A tryptophan sits on a strand in the middle of this site, with a phenylalanine nearby and lysines and arginines scattered around it. The target is an RNA 2',3'-cyclic phosphodiesterase from a Candidatus Bathyarchaeota archaeon, and the binder is an antibody Fv.

Target sequence: MVNKIYGAMENVSFKPFQVEIKGLGAFPNLRFPRVVWAGIRKGAEELRNIFEQLEPQLRKLGFQPDPKGFSPHITIARVKTGRNKAELAKTLKELAEKEFGVMIAKCLRLKKSTLTPRGPIYTTLKEVCR

Starting design: VH: QVQLQESGPGLVAPSQSLSITCTVSGFSLTDSDVNWVRQPPGKGLEWLGMINDEGETLYNSALKSRLSISKDNSKSQVFLKMNSLHTDDTARYYCARLQYPGRMYWGQGTTLTVSS VL: DIVLTQSPASLSASVGETVTITCRASGNAYNRLAWYQQKQGKSPQLLVYYADNLADGVPSRFSGSGSGTQYSLKINSLQPEDFGSYYCQHEDVDSWTFGGGTKLEIK

Predicted structure:
Amino acid sequence: MVNKIYGAMENVSFKPFQVEIKGLGAFPNLRFPRVVWAGIRKGAEELRNIFEQLEPQLRKLGFQPDPKGFSPHITIARVKTGRNKAELAKTLKELAEKEFGVMIAKCLRLKKSTLTPRGPIYTTLKEVCR
Amino acid sequence: QVQLQESGPGLVAPSQSLSITCTVSGFSLTDSDVNWVRQPPGKGLEWLGMINDEGETLYNSALKSRLSISKDNSKSQVFLKMNSLHTDDTARYYCARLQYPGRMYWGQGTTLTVSS
Amino acid sequence: DIVLTQSPASLSASVGETVTITCRASGNAYNRLAWYQQKQGKSPQLLVYYADNLADGVPSRFSGSGSGTQYSLKINSLQPEDFGSYYCQHEDVDSWTFGGGTKLEIK
């Protein structure tokens, strides 16, 4: 199966592109956040294009579509307690336009996730670079 | 497929109470927030309130004394209740779900008319 | 609560034109500003979130911009399907607030 997934990855057409990471948000909202995330500005359309090429191929291999769809973002933290809600909301407002950096995206990577009591561990199984 | 569908009484007399039900499918209320929004005929959108995955609520401050939002996770239903109805509560009522930033689903809405 | 003032209240334009709709907040909105489209007889649809992020499936001819108290939605090269009403929306800690709307009509 891994080799069939790798073949699907090789079929994705893209060029290296810039990814701009900017701004903090909370999901689902500032009052009851579960996730703090950093936004993707430049590169979001290119990421969606890659997803649209890859998802149909993975579906043909028997993988179900993600019921949450595709939303490019970077999870920074998961909120586990209600402590410091007001201070967190203030910080998120102040960092709403914070620029975190720019990178060049040029590789697709297939990751294996191993869940541990301290969280997931990720291992790269295959890689396709352009 | 994610769907939300509102249902309600259609016509209610002034001073009475309203209950509108949002029935959802394709997702679980145990990991989603639902917002309520209304739109009077020919007018703009007004947020009413929300209920989160754990059942906590927020309300529009101008309507807070008359509103109650609750849910039944096992029935996949969210309930909007409003007391002491006025004719200016006549509107189309929507439920909406933010799945993730950039992805939102709306019901078709249901019309409430408050008239004698 | 922050009050949102949209301008213009209505606007006529031809297919192919570029239009800009503005939303002024009574205080700093911290880029927690979204734009919605509502076509006649339909439910609202999210276009832009956090001031300048396009929602899923929204054509690139739409763009949002702004910060602080001034925000804009720009529509390049209008298409027949773009006519309808547009609303800005602010997410504060305890509430959502909608602007009064802008109706975009065919000239």

HC and LC mark the antibody's heavy and light chains, each numbered sequentially, and residues without either label belong to the target. All structures and binding outcomes here are computed, and none has been measured. Each round makes one change to the baseline, the best design so far.

Q: Is the HC Leu98Glu variant predicted to be a stronger binder?

A: No, it's weaker. HC Leu98, in CDR-H3, rests against the target's Phe27. With glutamate there, the complex cannot be modelled reliably. A charge is probably a poor neighbour for that greasy ring.

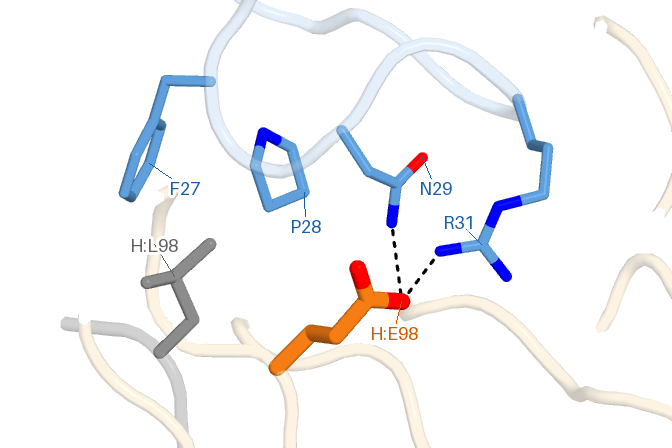
HC Leu98Glu near Phe27 and Pro28, with the old side chain in gray, the new one in orange and target residues in blue. These views use one predicted model apiece and draw its polar contacts as dashes; only those that persist from model to model count as bonds in the text.

Q: How does HC Leu98Tyr fare against the baseline?

A: It is predicted to fare worse. The leucine's contact with Phe27 again gives way to an uncertain model. Both replacements carry polar tips, so this spot may prefer a compact, nonpolar side chain.

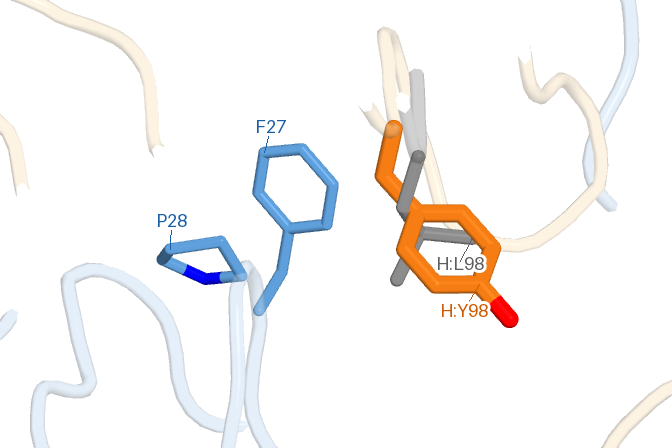
HC Leu98Tyr beside Phe27 and Pro28.

Q: Is HC Pro101Phe deleterious to predicted binding?

A: No, it is advantageous. Phenylalanine keeps this CDR-H3 proline's contacts with Phe27 and Trp37, extends to Ser71 and His73, and hydrogen-bonds to Ser71 through its backbone. HC Leu98 gains Pro28, while HC Tyr100 lets go of Ser71. The larger ring likely fills this aromatic patch better, and it joins the baseline.

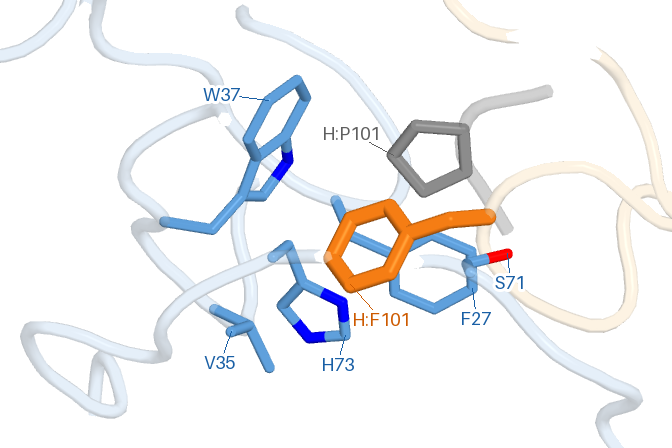
HC Pro101Phe with Phe27, Trp37, Ser71 and His73.

Q: Does LC Tyr50Phe make a stronger binder in the model?

A: No, it binds about as well. This CDR-L2 ring still lies against Gly25 and Trp37, losing its hydrogen bond to the Ala26 backbone but picking up Leu24. The trade looks even, and tyrosine stays.

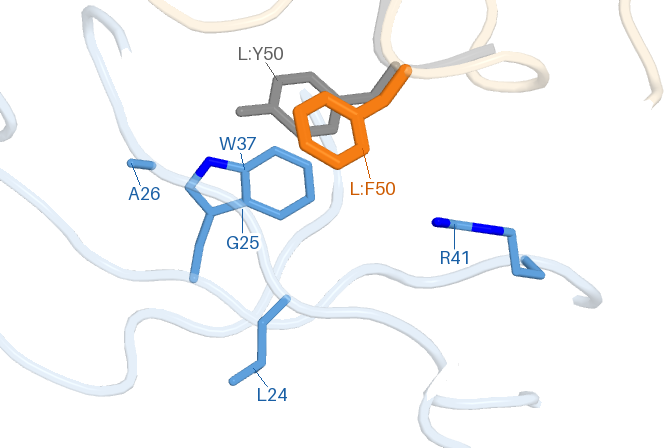
LC Tyr50Phe with Leu24, Gly25, Ala26 and Trp37.

Q: How does LC Leu54Phe compare with the baseline?

A: It is expected to fare about equally. The CDR-L2 leucine's backbone hydrogen bond to Arg48, on a helix, is replaced by packing against the same arginine. Leucine stays.

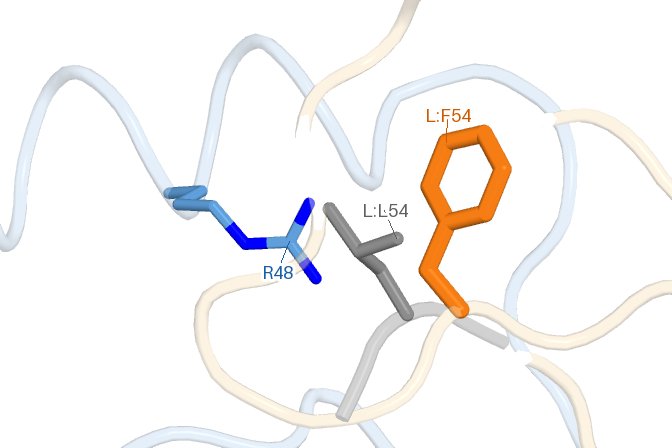
LC Leu54Phe beside Arg48.

Q: Does HC Gly102Thr harm predicted binding?

A: Yes, it is deleterious. The CDR-H3 glycine only grazes Ser71, whereas threonine presses against it and hydrogen-bonds to the Lys68 backbone. LC Val93 gains Ala89, but HC Leu98 loses Pro28. The contacts don't explain the drop; perhaps the loop needs glycine's flexibility.

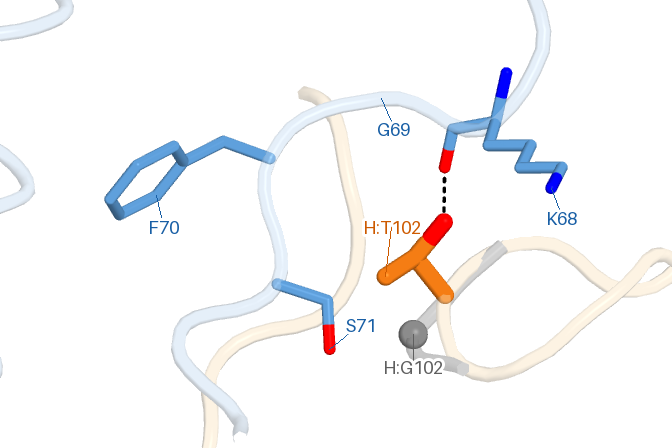
HC Gly102Thr by the loop from Lys68 to Ser71.

Q: Is LC Tyr30Lys expected to bind more strongly?

A: No, more weakly. Both side chains at this CDR-L1 position touch Lys93, but lysine brings a like charge, which plausibly repels it. Next door, LC Asn31 loses its hydrogen bond to Glu97, though LC Val93 gains Ala89.

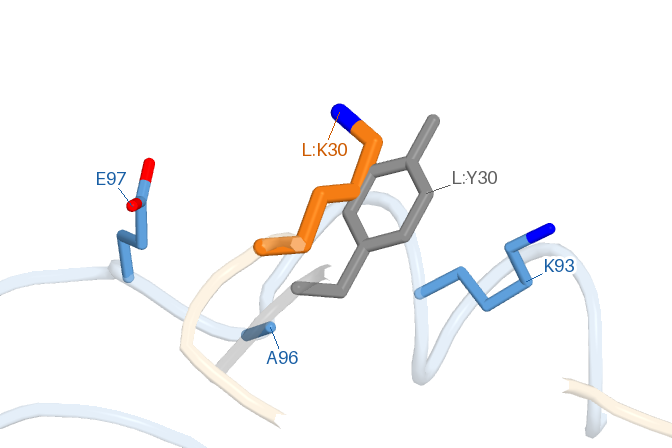
LC Tyr30Lys with Lys93, Ala96 and Glu97.

Q: How does the LC Asn53Glu variant fare?

A: Far worse, by prediction. In the baseline, this CDR-L2 asparagine just brushes Ile40 and Arg41, and the glutamate variant has no dependable docked structure. Such light contacts don't account for so large a loss, and a nearby arginine is evidently no guarantee that an acid will fit.

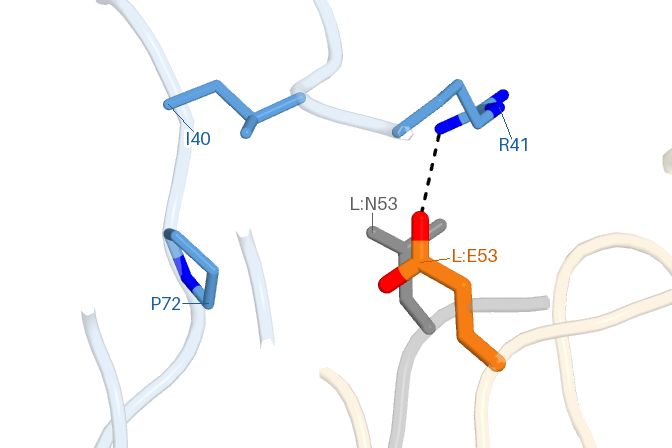
LC Asn53Glu near Ile40, Arg41 and Pro72.

Q: Is LC Asp92Ser deleterious in the model?

A: Yes. The CDR-L3 aspartate forms a salt bridge with Lys93, while the short, neutral serine merely skims Leu30. HC Phe101 also loses its packing with Ser71. The missing charge pair is the likeliest cause.

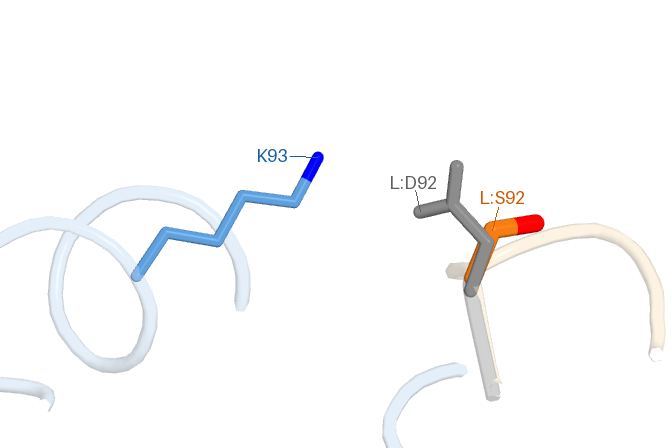
LC Asp92Ser beside Lys93.

Q: Is LC Tyr49Gly a stronger predicted binder?

A: No, it's a weaker one. This framework tyrosine hydrogen-bonds to Ser71, and glycine makes no lasting contact with the target. LC Val93 gains Ala89, but removing a whole ring probably leaves a gap beside CDR-L2.

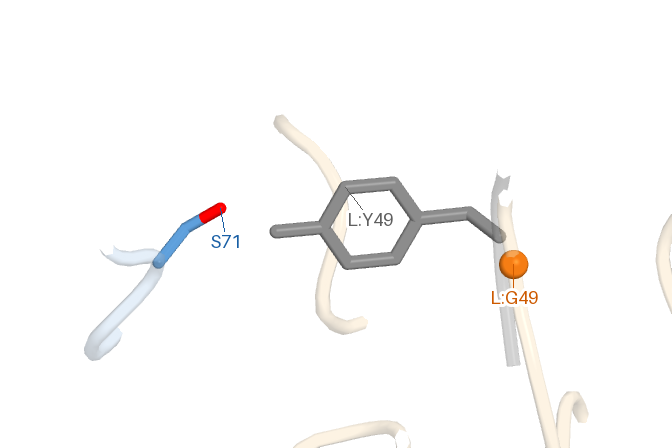
LC Tyr49Gly beside Ser71.

Q: How does LC Val93His measure up to the baseline?

A: It is predicted to fare far worse. The CDR-L3 valine nestles against Leu30 and Arg31 on a target loop, and with histidine the model finds no convincing arrangement. A bigger, more polar side chain may simply not fit.

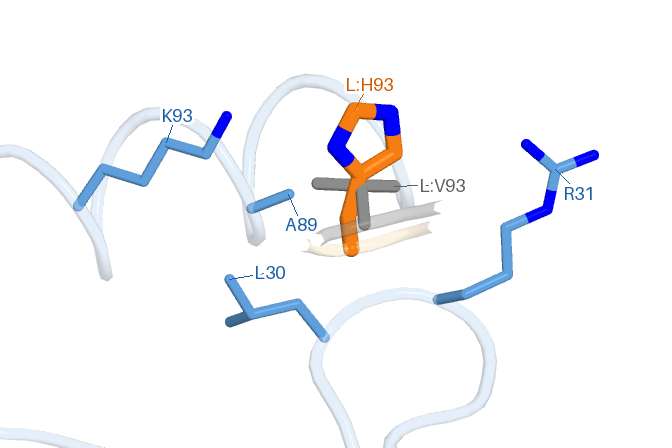
LC Val93His with Leu30, Arg31, Ala89 and Lys93.

Q: Does LC Asp52Tyr hurt computed binding?

A: No, it helps. The CDR-L2 aspartate both packs against Arg41 and forms a salt bridge with it. Tyrosine keeps only the packing, and HC Phe101 slips off Ser71. The contacts alone don't explain the gain, though a ring against an arginine can be worth more than an exposed charge pair. The tyrosine is carried forward.

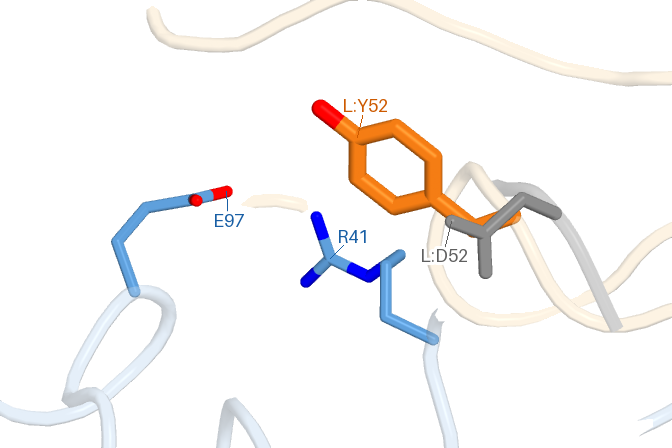
LC Asp52Tyr with Arg41 and Glu97.

Q: Is HC Phe101Pro, which restores the starting residue, predicted to bind more strongly?

A: No, it's weaker. Proline holds on to Phe27 and Trp37 but gives up Val35, His73 and the backbone hydrogen bond to Ser71. HC Tyr100 trades Phe27 for Ser71 and a hydrogen bond to the Lys68 backbone, HC Arg103 loses its bond to Pro67, and HC Asp31 gains one to Arg34. Phenylalanine now beats proline in two backgrounds, probably through its longer reach.

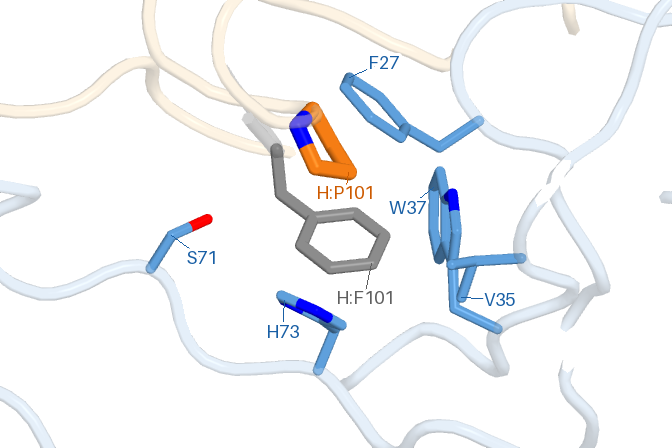
HC Phe101Pro with Phe27, Val35, Trp37, Ser71 and His73.

Q: How does HC Tyr100Arg fare against the baseline?

A: Worse, according to the model. Either residue at this CDR-H3 position touches Phe27 and Lys68, and the variant also brings HC Gln99 and HC Arg103 against Lys68. Crowding positive charge around a lysine may outweigh the added contact.

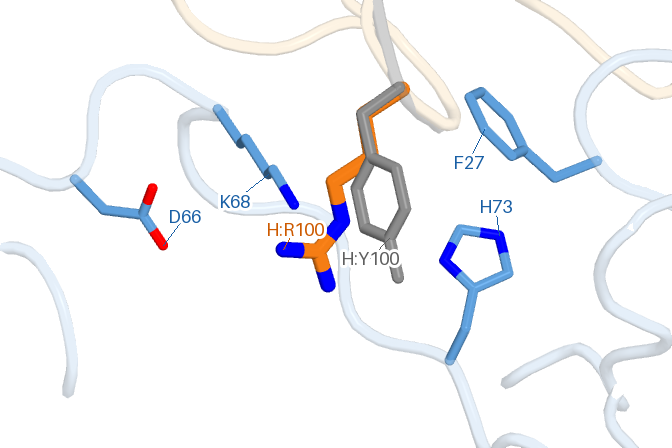
HC Tyr100Arg with Phe27, Asp66, Lys68 and His73.

Q: Is LC Tyr49His deleterious to predicted binding?

A: No, it is neutral. Tyrosine here leans on Trp37 and hydrogen-bonds to Ser71, while histidine only brushes Ser71. Since glycine was worse, having a ring may matter more than those particular contacts. Tyrosine stays.

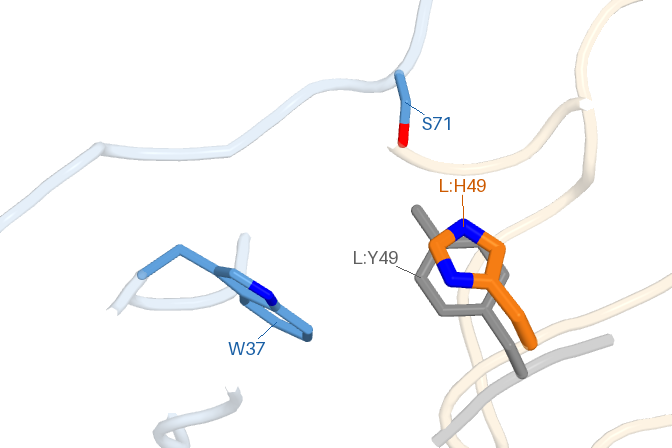
LC Tyr49His with Trp37 and Ser71.

Q: With LC Tyr52 in place, is LC Tyr50Phe a stronger predicted binder?

A: No, it again binds about as well. The bond to the Ala26 backbone goes, Gly25 and Trp37 remain, and the ring adds Leu24 and Ala96. The hydroxyl seems dispensable, but the baseline is unchanged.

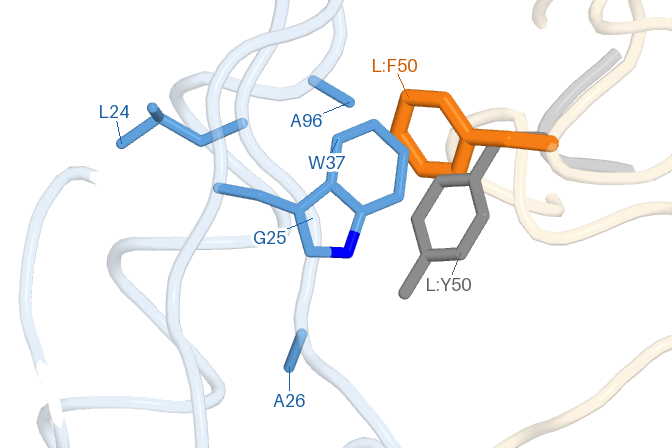
LC Tyr50Phe with Leu24, Gly25, Ala26, Trp37 and Ala96.

Q: How does LC Tyr50Asn compare with the baseline?

A: It is predicted to fare better. Asparagine drops Gly25 and Ala26 and touches only Trp37. Elsewhere, HC Tyr100 gains packing and a hydrogen bond with His73, and HC Phe101 regains Ser71, while HC Leu58 loses Phe32 and LC Tyr49 loses its bond to Ser71. With the two rings about equal here, a smaller side chain may be letting CDR-H3 settle closer. The change is kept.

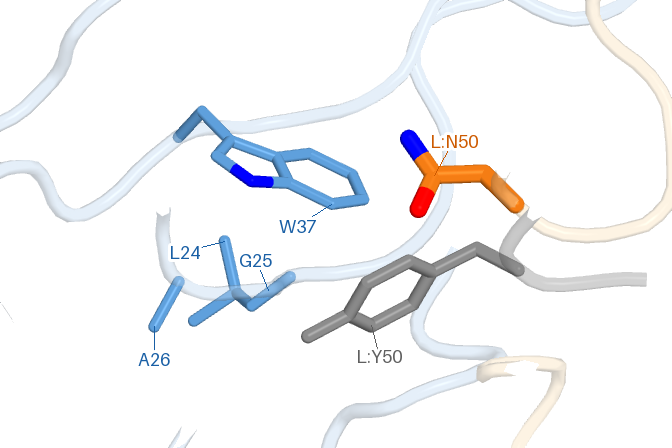
LC Tyr50Asn with Leu24, Gly25, Ala26 and Trp37.

The best design combines HC Pro101Phe, LC Asp52Tyr and LC Tyr50Asn. It is predicted to bind far better than the starting antibody, with a confidently modelled interface.

Final design: VH: QVQLQESGPGLVAPSQSLSITCTVSGFSLTDSDVNWVRQPPGKGLEWLGMINDEGETLYNSALKSRLSISKDNSKSQVFLKMNSLHTDDTARYYCARLQYFGRMYWGQGTTLTVSS VL: DIVLTQSPASLSASVGETVTITCRASGNAYNRLAWYQQKQGKSPQLLVYNAYNLADGVPSRFSGSGSGTQYSLKINSLQPEDFGSYYCQHEDVDSWTFGGGTKLEIK

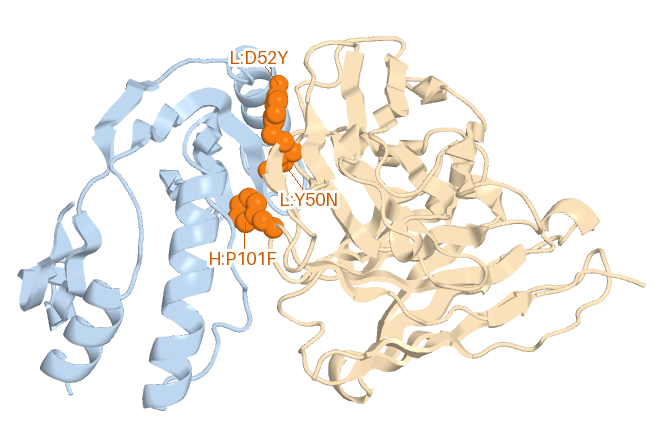
The whole final complex, with the target in pale blue, the binder in pale orange and the side chains that differ from the start as orange spheres.

So what does this target want? At the centre, around Phe27, Trp37 and His73, the predictions favor a CDR-H3 with leucine at HC 98, tyrosine at HC 100, phenylalanine at HC 101 and glycine at HC 102. Alongside it, they favor a ring at LC 49, the smaller asparagine at LC 50 and tyrosine at LC 52 against Arg41. Toward the edge, they favor compact LC Val93 against Leu30 and Arg31, and LC Tyr30 and LC Asp92 at Lys93.

Other acids meet the basic rim in the final model: HC Asp33 and HC Asp53 pair with Arg34, HC Glu56 with Lys85, and LC Asp94 with Arg31, though none of these was varied.

The predictions argue against putting positive charge beside Lys68 or Lys93, glutamate or tyrosine at HC 98, and histidine at LC 93. They also discourage adding acids just because the target is basic, since glutamate at LC 53 is among the costliest changes and LC 52 does better without its aspartate.